Fitting a Minibinder to a Bacterial Response Regulator

The surface this binder covers on its target, a bacterial response regulator, is mostly loop, bordered by helix and strand, with aromatic and charged side chains among its residues. The 94-residue minibinder meets it with its second and third helices. All structures and changes in binding described here come from computation, not experiment.

Target sequence: MAYLLIVDDDEDFASAAAMTLRASGHEVDVLLETTDALRRMKARTPDLAILDVMFPESSSAGFDLAREIRGAGGPVAKVPILMLTAVNQKFPFGFAASDIDDHWMPVQDFLEKPVDIAVLCRRVEDLLAKAA

Starting binder: SEKKLRRRFDKAIERGEKEEKKIEKKAKKAKTEVEKQDVVLRMFGALFVLQLDMFQVIEEIEDEEFLEEMEEEMFETVEEAKQYYKRLIKEMKQ

Modelled complex:
């Protein structure tokens, strides 16, 4: 059992993901905005954060939040992060894992939206196992 | 029109190049692991925004020949940006 935080403005997706992760035995909080996410994490540090990249206020707000998390100090700065991204196979985008030193890799994984909930849950379990 | 779409596409590239220079300045100053992680996260964001901005123009293109031209240019632009950022990452390792 782990404590998970989802920050994603897609309420239907976030609710479905939270429901499935809770059925797997996890405690899950959902935030539909990046506002107050860092404050919430400081009050109770999650074992893993799941962050959407795009929000109504900014196309890259999820990356901004990831930067805030890593700069926060203490246990919050160490929280594993799974990013949810919009990827289109027509577009070569992003870095390959080999492009970045593992030591400086600021997030633990990326998943392409639209995200299959089963795939998401499997990745979450993998990341939690690595952090243990 | 094609001229208007090309202007928007070029503007997206200009914004990306401006962001590259900002990130380069930060990369050269980064000393701690937290600072280096911050720079890498900025690179991810910049690449994401660059691709999104160009894709939004490409989605409006109806002419097949113009579309193929702009898709090729978009691919080249993204690859150049990736190589630029890879170079900065290598320099930060030193």
């Amino acid at each position: 059992m782990a404590y998970l935080l989802i920050v994603d403005d897609d309420e239907d997706f976030a609710s479905a993901a939270a429901m499935t992760l809770r059925a797997s035995g996890h405690e899950v909080d959902v935030l539909l905005e990046t506002t107050d996410a860092l404050r919430r994490m400081k009050a109770r540090t999650p074992d893993l954060a799941i962050l959407d990249v795009m929000f109504p206020e900014s196309s890259s707000a999820g990356f901004d939040l990831a930067r805030e998390i890593r700069g926060a100090g203490g246990p919050v700065a160490k929280v594993p992060i799974l990013m949810l991204t919009a990827v289109n196979q027509k577009f070569p985008f992003g870095f390959a894992a080999s492009d970045i030193d593992d030591h400086w890799m600021p997030v633990q994984d990326f998943l392409e939206k639209p995200v299959d909930i089963a795939v998401l849950c499997r990745r979450v379990e993998d990341l939690l196992a690595k952090a243990a | 029109s094609e001229k208007k779409l090309r202007r928007r596409f070029d503007k997206a590239i200009e914004r990306g190049e401006k962001e590259e220079k900002k990130i380069e300045k930060k990369a050269k100053k980064a000393k701690t692991e937290v600072e280096k992680q911050d720079v890498v996260l900025r690179m991810f964001g910049a690449l994401f925004v660059l691709q999104l901005d160009m894709f939004q123009v490409i989605e409006e293109i109806e002419d097949e020949e113009f579309l193929e031209e702009m898709e090729e240019e978009m691919f080249e632009t993204v690859e150049e940006a990736k190589q630029y950022y890879k170079r900065l990452i290598k320099e930060m390792k030193q």

Each step applies swaps to the incumbent, the best binder so far. Because swaps come together, explanations of their separate effects are inferences.

Step 1: what does Q37M/R42A, in helix 2, do?

Result: Predicted affinity decreases. M37 reaches the target's R70 and W104 as well as P106, and A42 removes a positive charge near target R67. However, the binder's K26 now sits near that arginine, and its F44 and Q51 lose some packing, which may outweigh the gains.

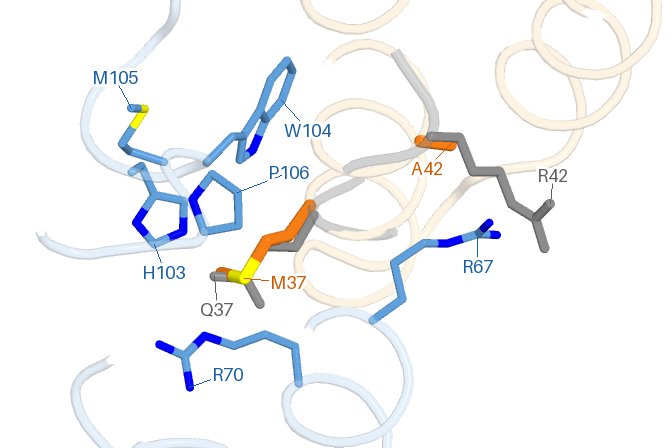
Q37M/R42A near target R67, R70, W104 and P106, with old side chains gray, new ones orange and target residues blue. The close-ups each come from a single predicted structure, whose polar contacts are dashed; the description keeps to bonds found in a majority of the models.

Step 2: how does R42G in helix 2 fare with F75M in helix 3?

Result: The pair ranks lower. G42 sheds the like charge but scarcely reaches target R67, while M75 loses the phenylalanine's contact with target P92. Glycine may also loosen the helix.

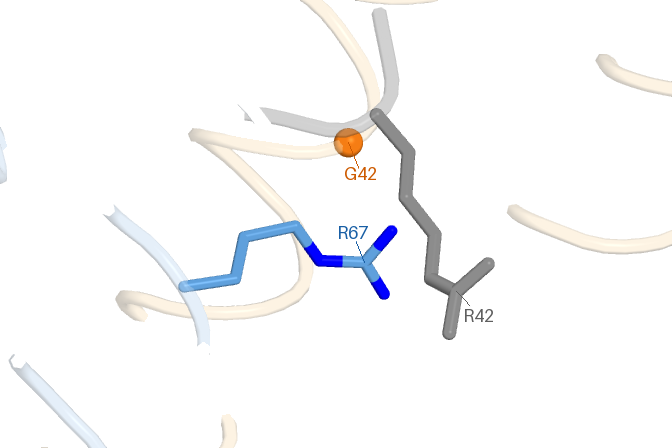
R42G beside target R67.

Step 3: what follows from L41F/E71G, one swap in each contacting helix?

Result: Predicted binding is weaker. L41 had rested against the target's A66, R67 and P106, whereas E71 only grazed target K90. The variant cannot be placed reliably, so its contacts offer no explanation.

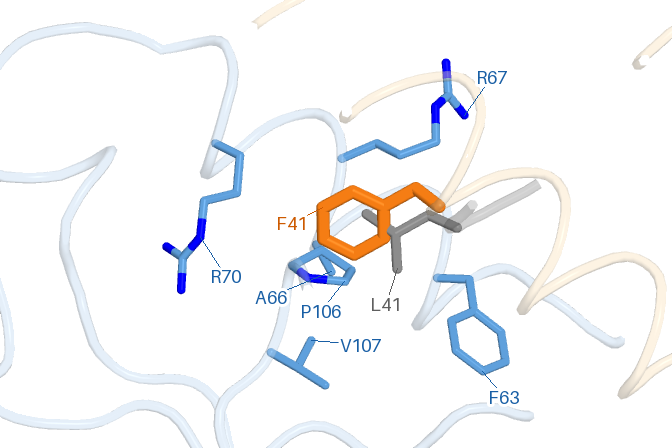
L41F among target A66, R67, R70 and P106.

Step 4: what about two small hydroxyl side chains, D38T/M74S?

Result: Predicted affinity decreases sharply. The swaps remove an aspartate that formed a salt bridge with target R67 and a methionine that lay against target F91. Either loss could matter, but the new binding geometry is uncertain.

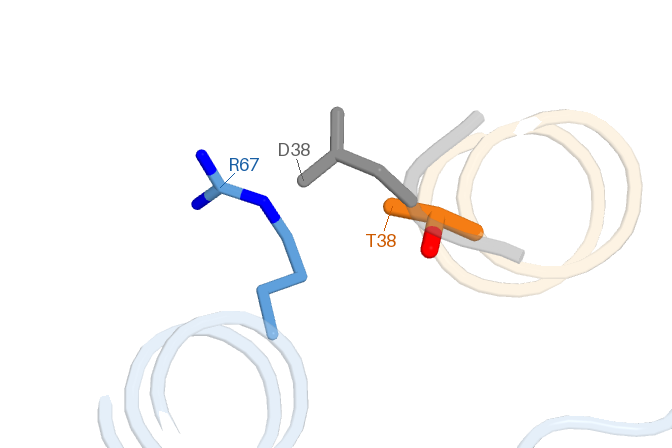
D38T near target R67, with the variant overlaid on the incumbent's pose.

Step 5: how does M74Y/K82N, in helix 3, compare?

Result: It ranks higher and becomes the incumbent. Y74 only brushes target F91, and N82 touches target G94 without the lysine's backbone hydrogen bond. The binder's Q37 picks up target R70, but the contacts do not clearly explain the gain.

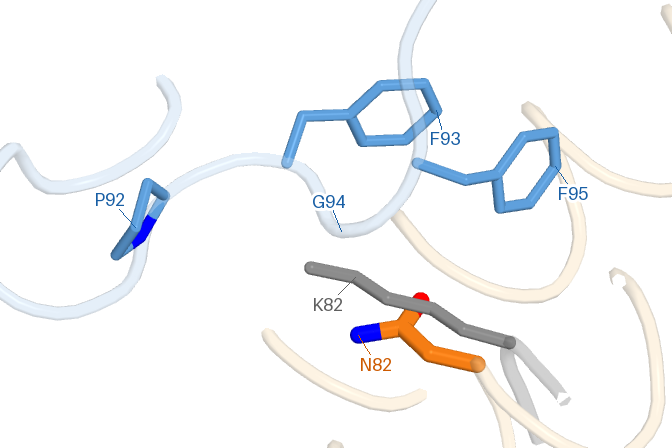
K82N beside target P92, F93, G94 and F95.

Step 6: what happens with D38E/K86T, which alters both helices?

Result: These swaps are predicted to weaken binding. E38 keeps the negative charge yet loses the salt bridge to target R67, suggesting that length matters. The short T86 gives up the lysine's packing against target F95 and hardly reaches D99.

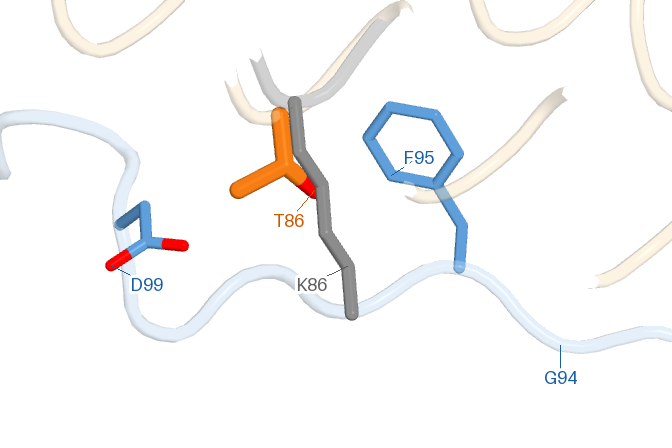
K86T near target G94, F95 and D99.

Step 7: how does adding positive charge through E33K/N82R play out?

Result: Predicted affinity increases, and both swaps carry forward. K33 touches the target's H103 and W104 just as glutamate did. R82 trades contact with target G94 for packing on F95 and a salt bridge to D99, which the binder's K86 now also pairs with. Charge complementarity plausibly helps, as may added packing by binder V40 and F48.

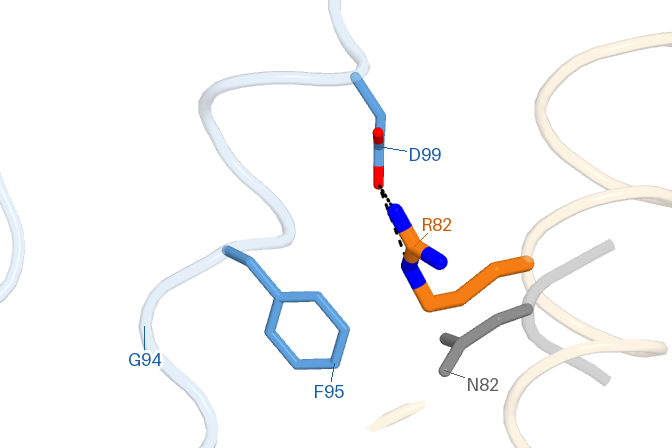
N82R with target G94, F95 and D99.

Step 8: what if D38N/K86M neutralizes two charges?

Result: Predicted binding is about the same, and the incumbent stays. N38 and M86 still lie against the target's R67 and D99, respectively, without salt bridges. Those two bridges seem dispensable when the packing survives.

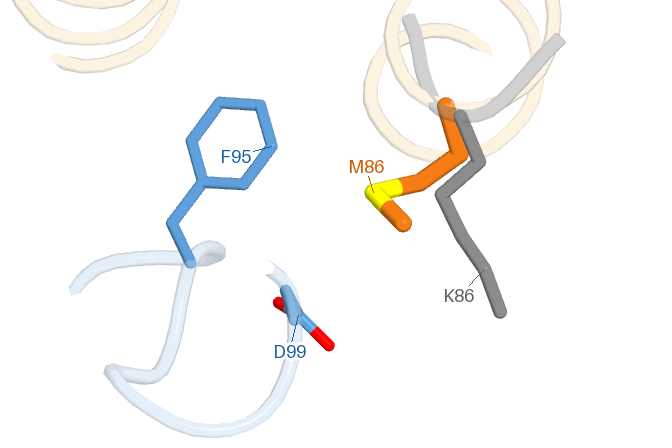
K86M next to target F95 and D99.

Step 9: do the larger side chains of Q37Y/K93R change anything?

Result: The ranking holds roughly level, and neither swap is kept. Y37 adds target M105 to the glutamine's contacts, and R93 gains a salt bridge to target D101. Contacts lost by the binder's K33, V40 and I89 may offset these additions.

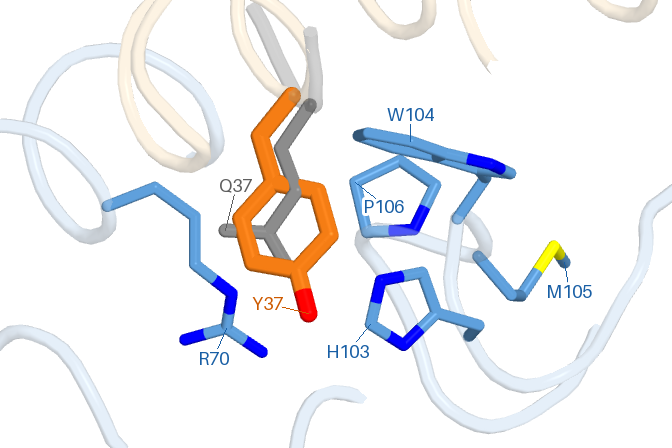
Q37Y among target R70, W104, M105 and P106.

Step 10: what comes of replacing two helix 2 leucines, L41G/L52W?

Result: The variant is inferior by the score. G41 surrenders most of the leucine's contact with target A66, R67 and P106, while W52 simply keeps the contact with target M54. Lost packing and a more flexible helix are likely costs.

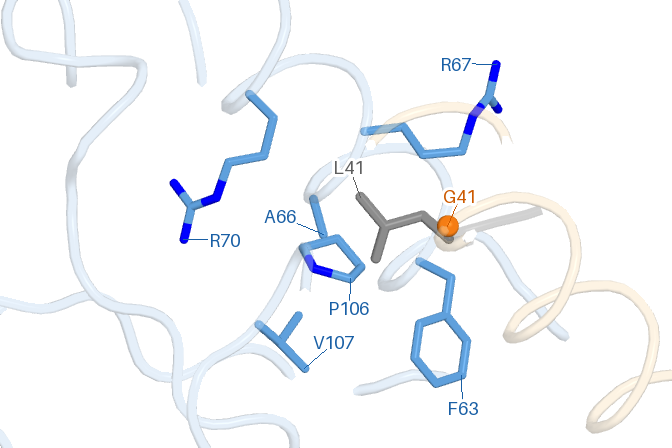
L41G facing target A66, R67 and P106.

Step 11: where does F44K/R82L, moving a positive charge from helix 3 to helix 2, rank?

Result: It ranks far lower. F44 had nestled among the target's F63, I100, M105, P106 and F110. Lysine retains only part of that contact and brings a charge into a nonpolar patch, probably at a high cost in lost hydration. L82 also forfeits the salt bridge to target D99.

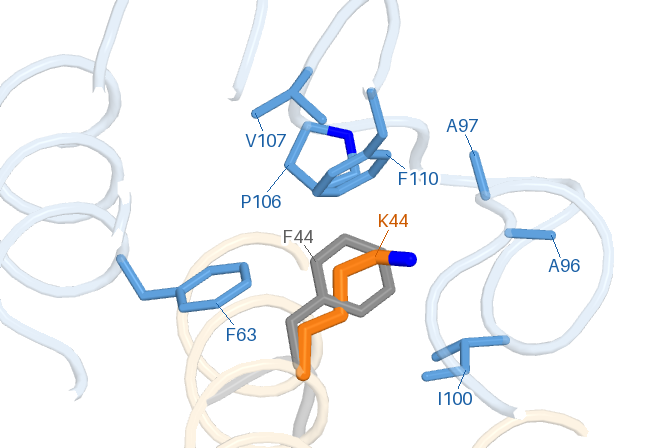
F44K amid target F63, I100, P106 and F110.

Step 12: what is the effect of G45H/L52S/R82F?

Result: Predicted affinity decreases. H45 meets the target's S60 and F63 more fully than glycine did, but S52 leaves target M54, and F82 touches target D99 without pairing with its charge. The losses apparently dominate.

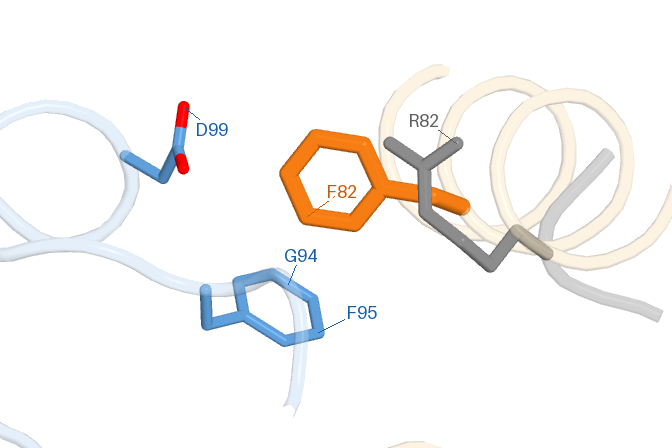
R82F alongside target G94, F95 and D99.

Step 13: how does helix 2 take R42M/F48Y?

Result: Predicted affinity is essentially unchanged, so the incumbent remains. M42 stays against target R67 without repelling it, though binder K26 again comes close. Y48 keeps the phenylalanine's contacts and adds target V87 and a hydrogen bond to the A86 backbone. That bond may merely repay the cost of taking a hydroxyl out of water.

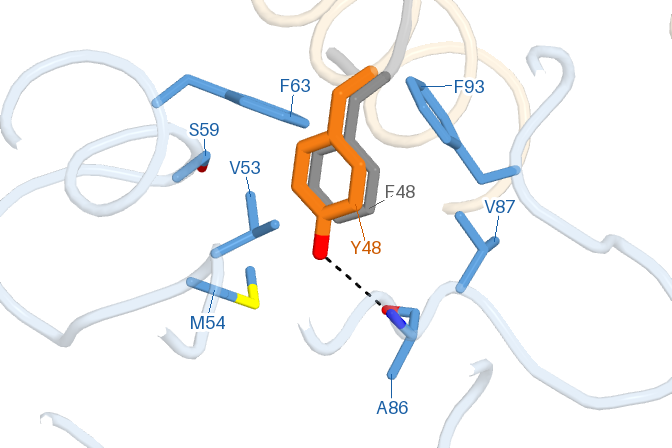
F48Y among target V53, M54, F63, A86, V87 and F93.

Step 14: what does G45A/F55H/R82K bring?

Result: Predicted binding is stronger, making this the incumbent. A45 settles against target F63, which glycine hardly reached, and alanine generally favors a helix. H55 preserves the contact with target F91 and adds a hydrogen bond to N88. K82 keeps the target's F95 and D99 as partners while hydrogen bonding to the G94 backbone. Any of the three could contribute.

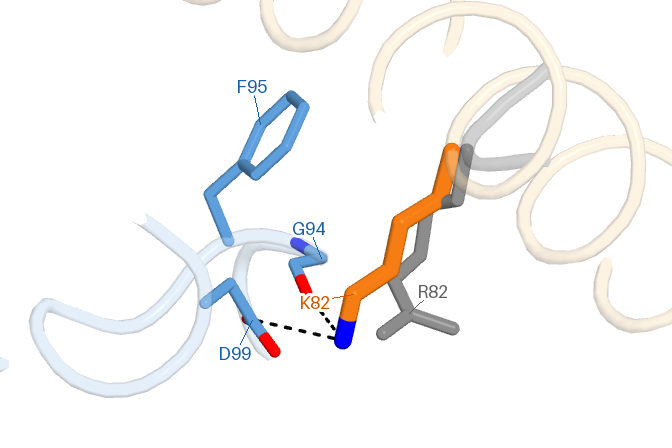
R82K beside target G94, F95 and D99.

Step 15: how does D38Y/F48Y/E71A compare?

Result: It is far inferior by the score. In the incumbent, D38 and E71 form salt bridges with the target's R67 and K90, and the swaps remove both acids. No dependable pose emerges. Since F48Y was tolerated in step 13, suspicion falls more on the other two swaps.

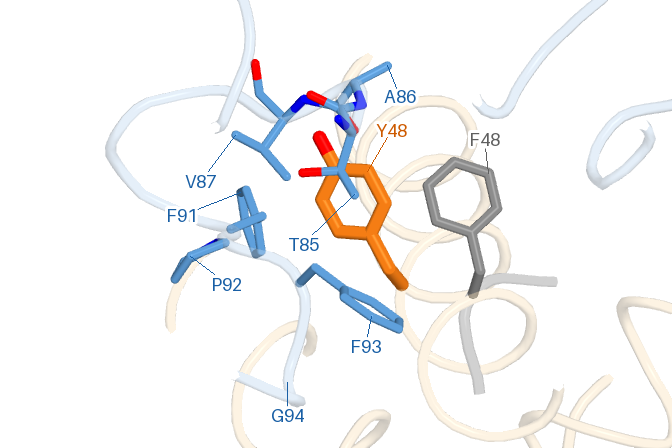
F48Y near target A86, V87, F91 and F93, with the variant overlaid on the incumbent's pose.

Step 16: what happens with D38E/R42D/Q51I, all in helix 2?

Result: The combination is predicted to weaken binding greatly. D42 gains a salt bridge to target R67 as E38 loses one. Isoleucine cannot make the glutamine's hydrogen bonds to the target backbone at P92 and G94, and it loses the packing on F93. Releasing that loop is a plausible cause.

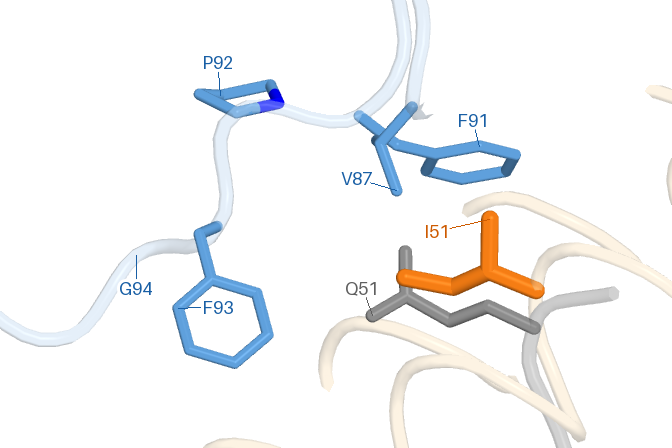
Q51I near target V87, F91, P92, F93 and G94.

The best design overall comes from step 14 and ranks far higher than the start. It carries E33K/G45A/F55H/M74Y, with position 82 back at lysine after passing through asparagine and arginine.

Final binder: SEKKLRRRFDKAIERGEKEEKKIEKKAKKAKTKVEKQDVVLRMFAALFVLQLDMHQVIEEIEDEEFLEEMEEEYFETVEEAKQYYKRLIKEMKQ

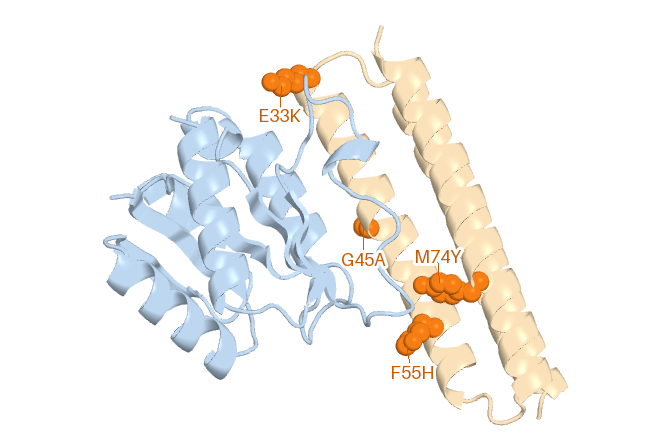
The whole final complex, with the target pale blue, the binder pale orange and side chains that differ from the start as orange spheres.

The predictions favor a nonpolar stripe along binder helix 2: leucine at 41 against target A66, R67 and P106, phenylalanine at 44 among target F63, F93, F95 and F110, and an aromatic ring at 48 over target V53 and M54. The binder's A45 and L52 extend that stripe. Around it, they favor polar groups matched to the target's loops and charges: glutamine at 51 for the P92 and G94 backbone, histidine at 55 for N88, glutamate at 71 for K90, and lysine or arginine at 82 for D99. At binder position 38, aspartate or the similarly sized asparagine suits target R67.

With the caution that no swap was tested alone, the predictions argue against a charge at binder position 44, glycine or phenylalanine at 41, threonine, glutamate or tyrosine at 38, and nonpolar residues at 51 or 82. No variant that removes the like charge at 42 ranks higher, so an apparent electrostatic fix is best weighed against the packing and hydrogen bonds lost along with it.